A serine on a surface loop, held by several light-chain side chains in the starting antibody Fv, marks this site on ribosomal protein bS16 of Yersinia pseudotuberculosis. Every structure and binding outcome here is computed rather than measured.

Target: MVTIRLARGGAKKRPFYQVVVTDSRNARDGRFIERVGFFNPIASGQAEALRLDLDRIEHWIGLGATVSDRVSVLIKDAKKAA

Starting Fv: VH: EVQLVQSGAEVKKPGSSVKVSCKASGGTFSLVLFSWVRQAPGQGLEWMGAIIPGLGEINYAQKFQGRVTITADESTSTAYMELSSLRSEDTAVYYCARQRIGRPYILYWGQGTLVTVSS VL: NFMLTQPHSVSESPGKTVTISCTRSSGNIGSNFVQWYQQRPGSAPTTVIYENNKRPSGVPDRFSGSIDSSSNSASLTISGLKTEDEADYYCQSFDDDTLELIFGGGTKLTVL

This is the structural model for those sequences.
């Protein structure tokens, strides 16, 4: 099953999230197929808080990928900003 | 349209704990940052900590580390702040505050909850 | 953490202009956005400026914010002062090292 979800990166006390495409049938040790964006929940100053490659996301959805609830919220927010 | 409604005033004895609630409406709850800010009588604003409910990311001000616990319940869209080992200097109005998604600044404030600690 | 220093009080007559300063003790004021909150007596704070110079909906354009890198400070300017502007004003920034919100000490504005 191919899913578009958040993967926590960053430091223990400095959260940063990648938006990734994963396949649960091959997923081990946090491997993923493609990075399609990021979300910085504490973006300061001029730093970008959210970036999504909407073309790549739509591509994977068209192939039958599911989208996690949290990524769905981010997609909706990104489309408002566009 | 974002509204933050806090629980009512409380009177507590030294050494006890208090848990203040903040029910949010009019926006998403899971990926936004909720802060707790207190104000002692005649004093300024003091940040206590924050949570991102859907991600479970929590950060506490160093001053309150070990005494404050911030939690959230997505099913009720409610954030909580619990302060333990209360002292008279913890008498304050406690505010919850909602930040913009992805930004560390406040746009929406709750009405405040007066907590009085008296011996 | 760095500190944000504000004058303890300022006063000015109705119709005039007042400026409230907010000076950052270390690091650059411009590295993070500065917010301003208004708090009338007995009330919760409200946001009057965010991201240095932006106003939320409903905040009149006589409120403005600015940054001065040379003095390492932010300023809130209120023109056409009204008696309802009498309040405490707090600046706020973000400490990128500790991930904490930092408030200034507050400024009491009196409209005489």
């Amino acid at each position: 099953m191919v899913t578009i979800r958040l993967a926590r990166g960053g430091a223990k006390k400095r959260p940063f999230y990648q938006v990734v495409v994963t396949d649960s049938r091959n997923a081990r040790d946090g491997r993923f197929i493609e990075r399609v964006g990021f979300f910085n929940p504490i973006a300061s100053g001029q730093a970008e808080a959210l970036r999504l490659d909407l073309d790549r996301i739509e591509h994977w959805i068209g192939l039958g990928a599911t989208v996690s609830d949290r990524v769905s919220v981010l997609i909706k927010d990104a489309k408002k900003a566009a | 349209e974002v509204q933050l409604v806090q629980s009512g005033a409380e009177v507590k004895k030294p050494g006890s704990s208090v848990k203040v609630s903040c029910k949010a409406s009019g926006g998403t709850f899971s990926l936004v940052l909720f802060s707790w800010v207190r104000q002692a009588p005649g004093q300024g604003l003091e940040w206590m900590g924050a949570i991102i409910p859907g991600l479970g990311e929590i950060n506490y001000a160093q001053k309150f580390q070990g005494r404050v616990t911030i939690t959230a319940d997505e099913s009720t869209s409610t954030a909580y702040m619990e302060l333990s080992s209360l002292r008279s200097e913890d008498t304050a109005v406690y505010y919850c505050a909602r930040q913009r998604i992805g930004r560390p600044y406040i746009l929406y404030w709750g009405q405040g909850t007066l907590v009085t600690v008296s011996s | 953490n760095f500190m944000l220093t504000q004058p303890h009080s300022v006063s000015e007559s109705p119709g005039k202009t007042v400026t409230i300063s907010c000076t950052r003790s270390s690091g650059n004021i411009g590295s993070n956005f500065v917010q301003w909150y208004q708090q009338r007596p007995g009330s919760a704070p409200t946001t009057v400026i965010y991201e240095n110079n932006k106003r939320p909906s409903g905040v009149p354009d006589r409120f403005s914010g600015s940054i001065d890198s040379s003095s390492n400070s932010a300023s809130l300017t209120i023109s056409g002062l009204k008696t309802e502007d009498e309040a405490d004003y707090y600046c706020q920034s973000f400490d990128d090292d500790t991930l904490e919100l930092i408030f200034g000490g507050g400024t009491k504005l009196t409209v005489l």

Binder residues carry HC (heavy chain) or LC (light chain) and are numbered sequentially along each chain; unprefixed residues are the target's. Each trial modifies the parent sequence, the best design so far, which changes only when a variant outranks it.

Problem: Is the variant with HC L33I, HC I58T and LC F33Y predicted to bind less or more avidly than the parent sequence?

Solution: Less avidly. HC I33 gains only a glancing contact with P41, HC 58 makes no lasting contact either way, and LC Y33 rests against G45 as the phenylalanine did. Meanwhile, HC G102 and HC R103 lose hydrogen bonds to the backbone of A43, and HC R103 also lets go of G45. That may explain the decline, though no single substitution can be blamed.

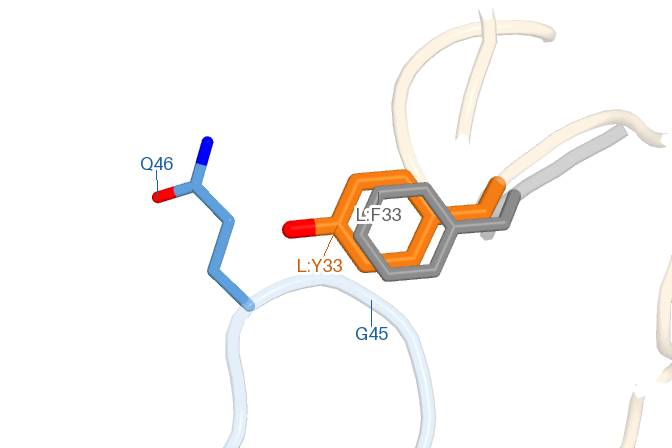
LC F33Y beside target G45 and Q46, with the old side chain gray, the new one orange and target residues blue. Throughout, dashed lines are the polar contacts of just the one model drawn; the discussion ignores those that don't recur across predictions.

Problem: Do LC N32D and LC F33Y cost us anything in predicted binding?

Solution: No, binding holds, and the parent sequence stays. LC 32 trades a hydrogen bond with S44 for one with the G45 backbone, while LC Y33 reaches Q46 and hydrogen-bonds to it. The new polar contacts bring no net advantage.

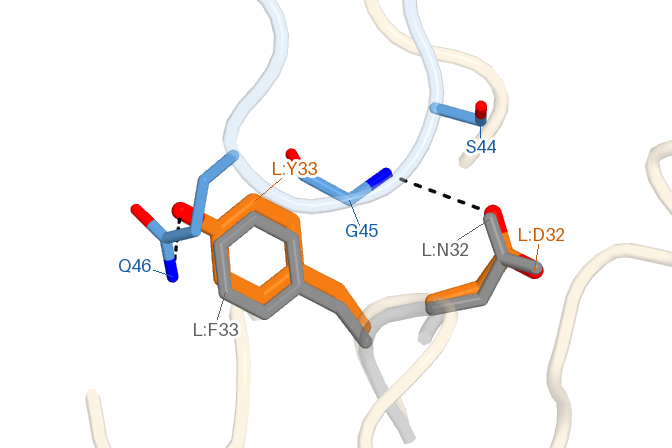
LC F33Y and LC N32D with target S44, G45 and Q46.

Problem: Does HC I58T alone improve modelled binding?

Solution: No; it is neither better nor worse, and is not kept. Neither side chain steadily engages the target. Elsewhere, the HC R103 bond to A43 and the LC D96 salt bridge with R14 disappear without evident penalty.

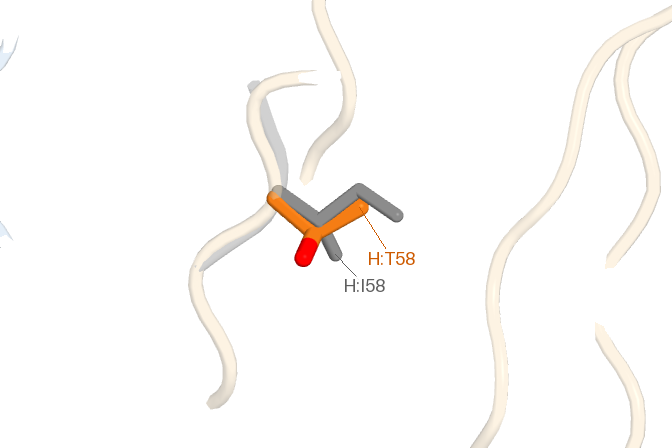
HC I58T, with no target residue near enough to draw.

Problem: With HC I52L, HC L55M and LC N32D, is the Fv expected to bind more tightly or more loosely?

Solution: More tightly, and all three are carried forward. HC L52 keeps the contact with P41. The longer, flexible HC M55 retains Y17 and also reaches R70. LC D32 lies against S44 and shifts its hydrogen bond to the G45 backbone. I42 now meets HC L33 and LC F94 instead of LC L99. Closer packing plausibly helps, but the credit belongs to the set.

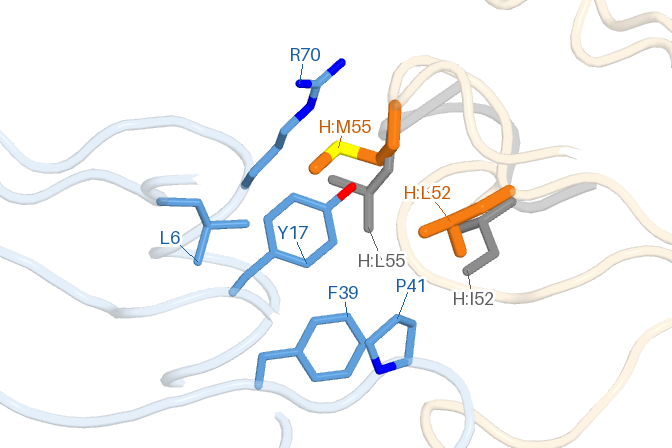
HC L55M and HC I52L among target L6, Y17, F39, P41 and R70.

Problem: Do HC P104K, LC D32S and LC F94I make predicted binding less or more avid?

Solution: Far less avid, so they are dropped. HC K104 still meets I42, but the smaller LC S32 loses S44 and G45, and LC I94 loses the aromatic ring's contacts with I42 and S44. The backbone bond from HC G102 to A43 also goes. Removing proline may loosen CDR-H3 just as the light chain releases this target loop.

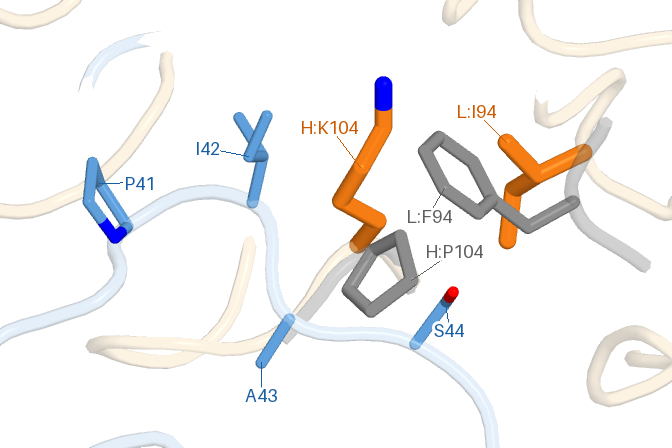
HC P104K and LC F94I along target P41, I42, A43 and S44.

Problem: Does HC T28S cost anything in computed binding?

Solution: No cost, but no gain, so threonine stays. Without the methyl group, HC 28 exchanges packing against V73 for a hydrogen bond to D77, while LC D32 loses its bond to G45. The changes appear to balance.

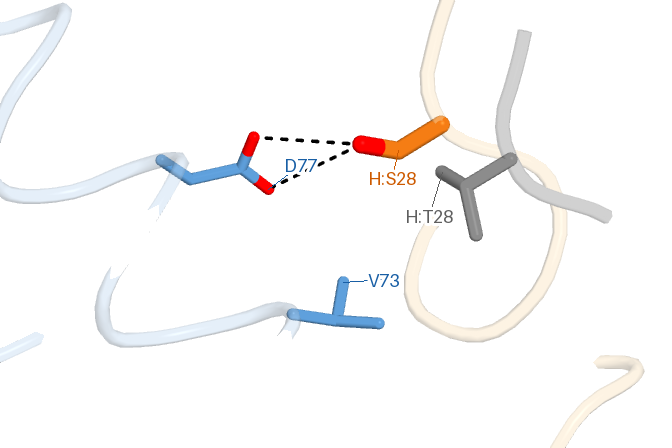
HC T28S near target V73 and D77.

Problem: Does LC F33T represent an improvement in predicted binding?

Solution: Yes, a slight one, and it joins the parent sequence. The phenylalanine ring lay against G45, whereas the small, polar threonine only grazes it, and HC R103 loses its bond to the G45 backbone. These contacts do not explain the gain.

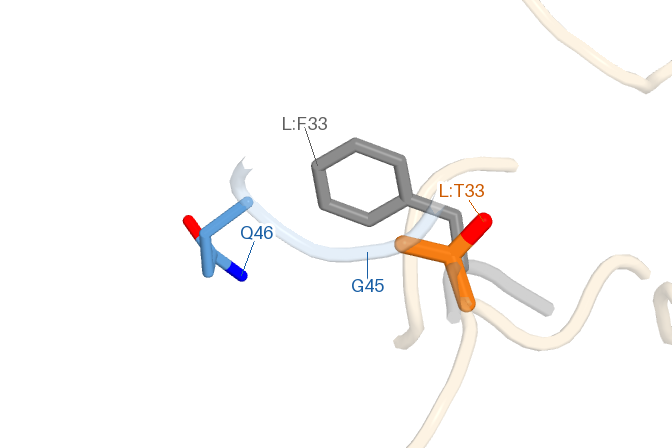
LC F33T beside target G45 and Q46.

Problem: Is the variant with HC I101R and LC D96N modelled to bind more tightly or more loosely?

Solution: More tightly, and both are kept. HC R101 preserves isoleucine's contacts with F39 and D77, and its charged tip adds a salt bridge to D77. LC N96 replaces a salt bridge to R14 with a hydrogen bond and still holds S44. Arginine seems well suited to a patch with an aromatic ring beside an acid, although this trial does not separate the two substitutions.

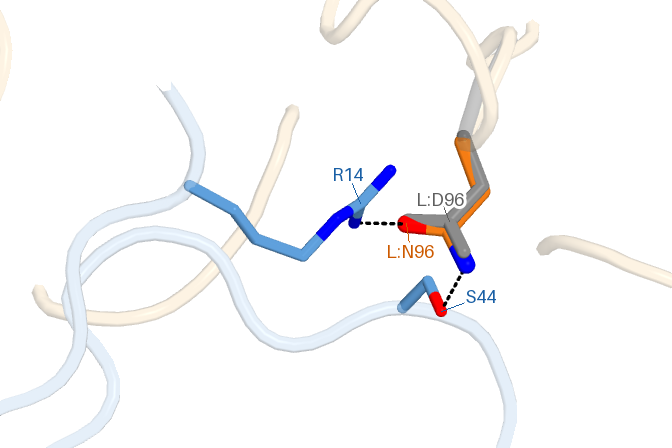
LC D96N with target R14 and S44.

Problem: Should we expect less or more avid binding from HC G102V with LC N96W?

Solution: Far less avid in the prediction, and neither is kept. No reliable bound arrangement emerges, so the new contacts are unknown. In the parent sequence, HC G102 bonds backbone to backbone with A43, and LC N96 links R14 and S44. Added bulk could disturb either close approach.

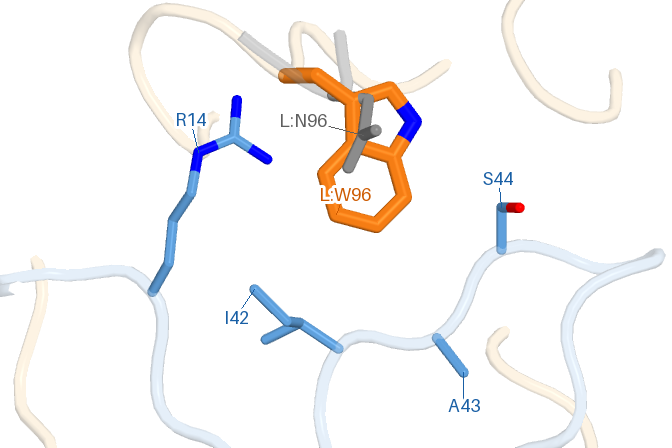
LC N96W with target R14, I42, A43 and S44.

Problem: Do LC F94W and LC N96Y cost us any modelled binding?

Solution: Yes, binding is lost, and the parent sequence stands. LC W94 retains I42, and LC Y96 leans on R14 and keeps its backbone bond there, but both lose S44. The larger rings probably fit poorly around this small serine, and a new contact between LC L99 and K13 does not compensate.

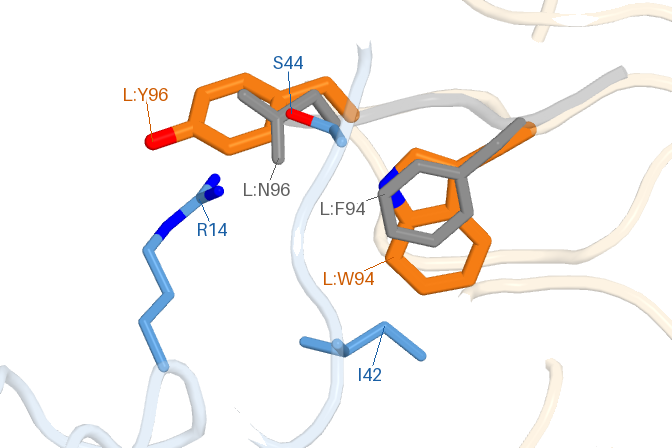
LC N96Y and LC F94W near target R14, I42 and S44.

Problem: Do HC M55L and LC N96D improve predicted binding?

Solution: No, they are a slight regression and are set aside. HC L55 touches Y17 and R70 as methionine did, and LC D96 regains the salt bridge with R14. HC L31 shifts from L6 to V73, but the contacts offer no clear cause.

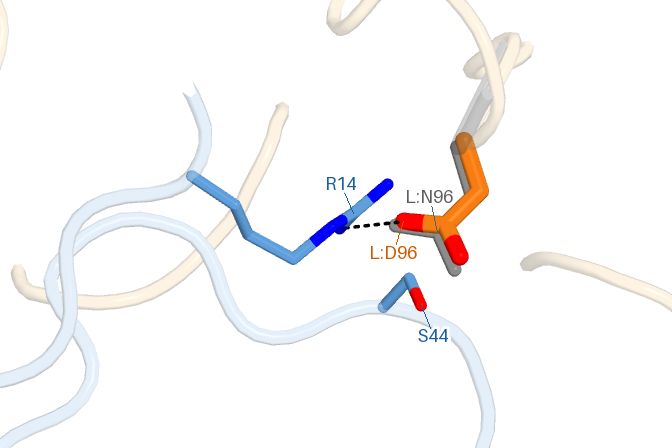
LC N96D beside target R14 and S44.

Problem: With HC R101V, LC N96G and LC D97E, is computed binding tighter or looser?

Solution: Much looser, so none is retained. HC V101 keeps F39 but loses D77 and its salt bridge. LC G96 keeps the backbone bond to R14 but has no side chain for S44. LC E97 turns a faint contact with R14 into a backbone hydrogen bond, while HC R103 loses its bond to A43. Together, these losses probably outweigh the gains.

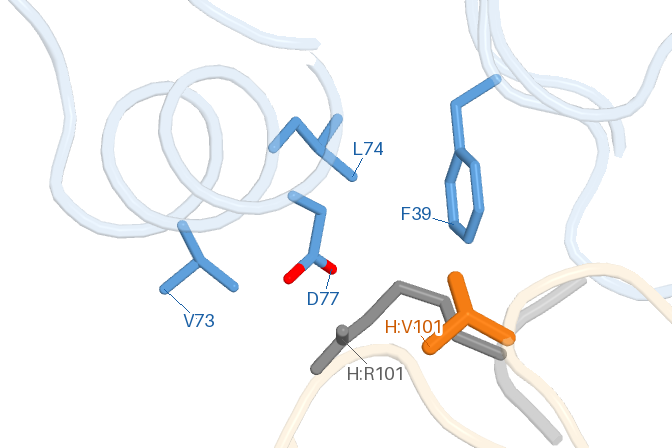
HC R101V among target F39, V73, L74 and D77.

Problem: Is the variant with LC N96D alone predicted to bind less or more avidly?

Solution: About equally avidly, so asparagine stays. Aspartate restores the R14 salt bridge and keeps the S44 hydrogen bond, though LC D32 slips off S44. Charge at LC 96 thus seems to matter little. By inference, HC I101R drove the earlier gain alongside LC D96N, and HC M55L caused the slight decline alongside LC N96D.

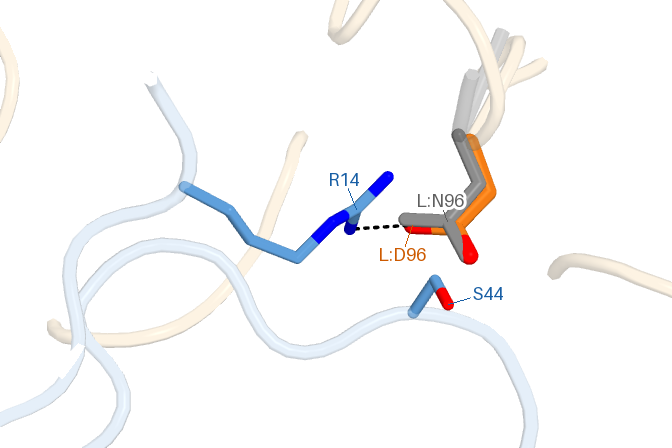
LC N96D with target R14 and S44.

Problem: Do HC L31D, HC G102I and LC L99A cost anything in expected binding?

Solution: Yes, a great deal, and they are discarded. The complex cannot be modelled with confidence, so only the former contacts offer clues. Aspartate puts a charge where HC L31 nestles among L6, F39, R70 and L74. Isoleucine may crowd the approach of HC 102 to A43, and alanine shortens the LC 99 side chain that meets R14. Any of these could contribute.

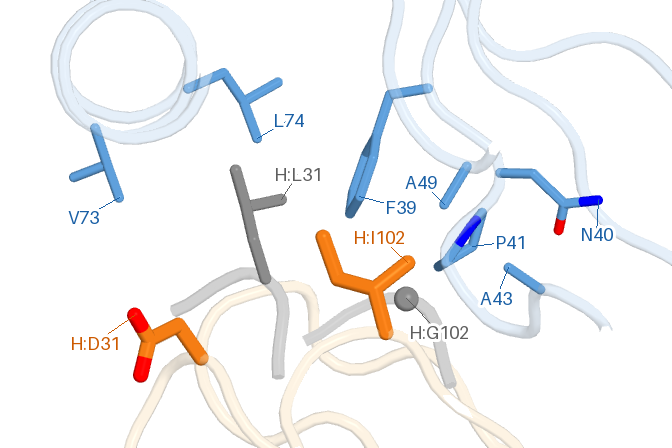
HC G102I and HC L31D with nearby target residues, including F39, P41, A43 and L74.

The best design carries HC I52L, HC L55M, HC I101R, LC N32D, LC F33T and LC D96N. It is predicted to bind far better than the start, with a confidently modelled interface.

Final Fv: VH: EVQLVQSGAEVKKPGSSVKVSCKASGGTFSLVLFSWVRQAPGQGLEWMGAILPGMGEINYAQKFQGRVTITADESTSTAYMELSSLRSEDTAVYYCARQRRGRPYILYWGQGTLVTVSS VL: NFMLTQPHSVSESPGKTVTISCTRSSGNIGSDTVQWYQQRPGSAPTTVIYENNKRPSGVPDRFSGSIDSSSNSASLTISGLKTEDEADYYCQSFDNDTLELIFGGGTKLTVL

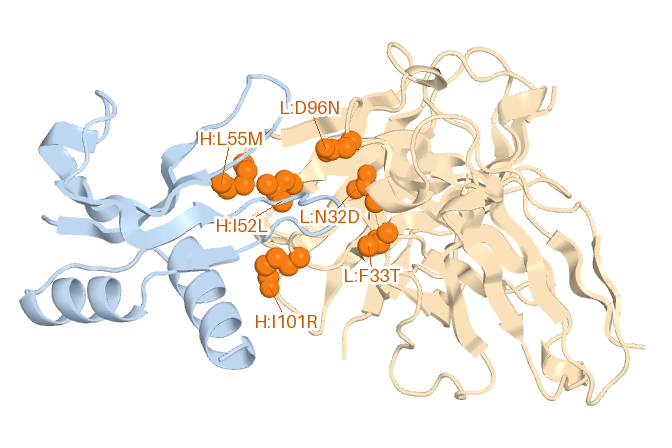
The final complex, with the target pale blue, the binder pale orange and side chains that differ from the start as orange spheres.

The predictions favor a close hold on the target loop from P41 to A47. HC G102 and HC R103 bond to its backbone, HC L52, HC P104 and LC F94 supply nonpolar packing, and LC D32 meets S44 and G45. LC 96 does best as a compact polar residue, asparagine or aspartate, linking S44 with R14.

Beyond that loop, they favor arginine at HC 101 against F39 and D77, leucine at HC 31 in the largely hydrophobic patch and, tentatively, methionine at HC 55. The acidic HC E57 and HC E74 pair with R8 and R70, though neither is varied.

They disfavor combinations that enlarge HC G102, put a charge at HC 31, give up the D77 salt bridge or pull LC 94 and LC 96 away from S44. Each of these cautions rests on substitutions made together.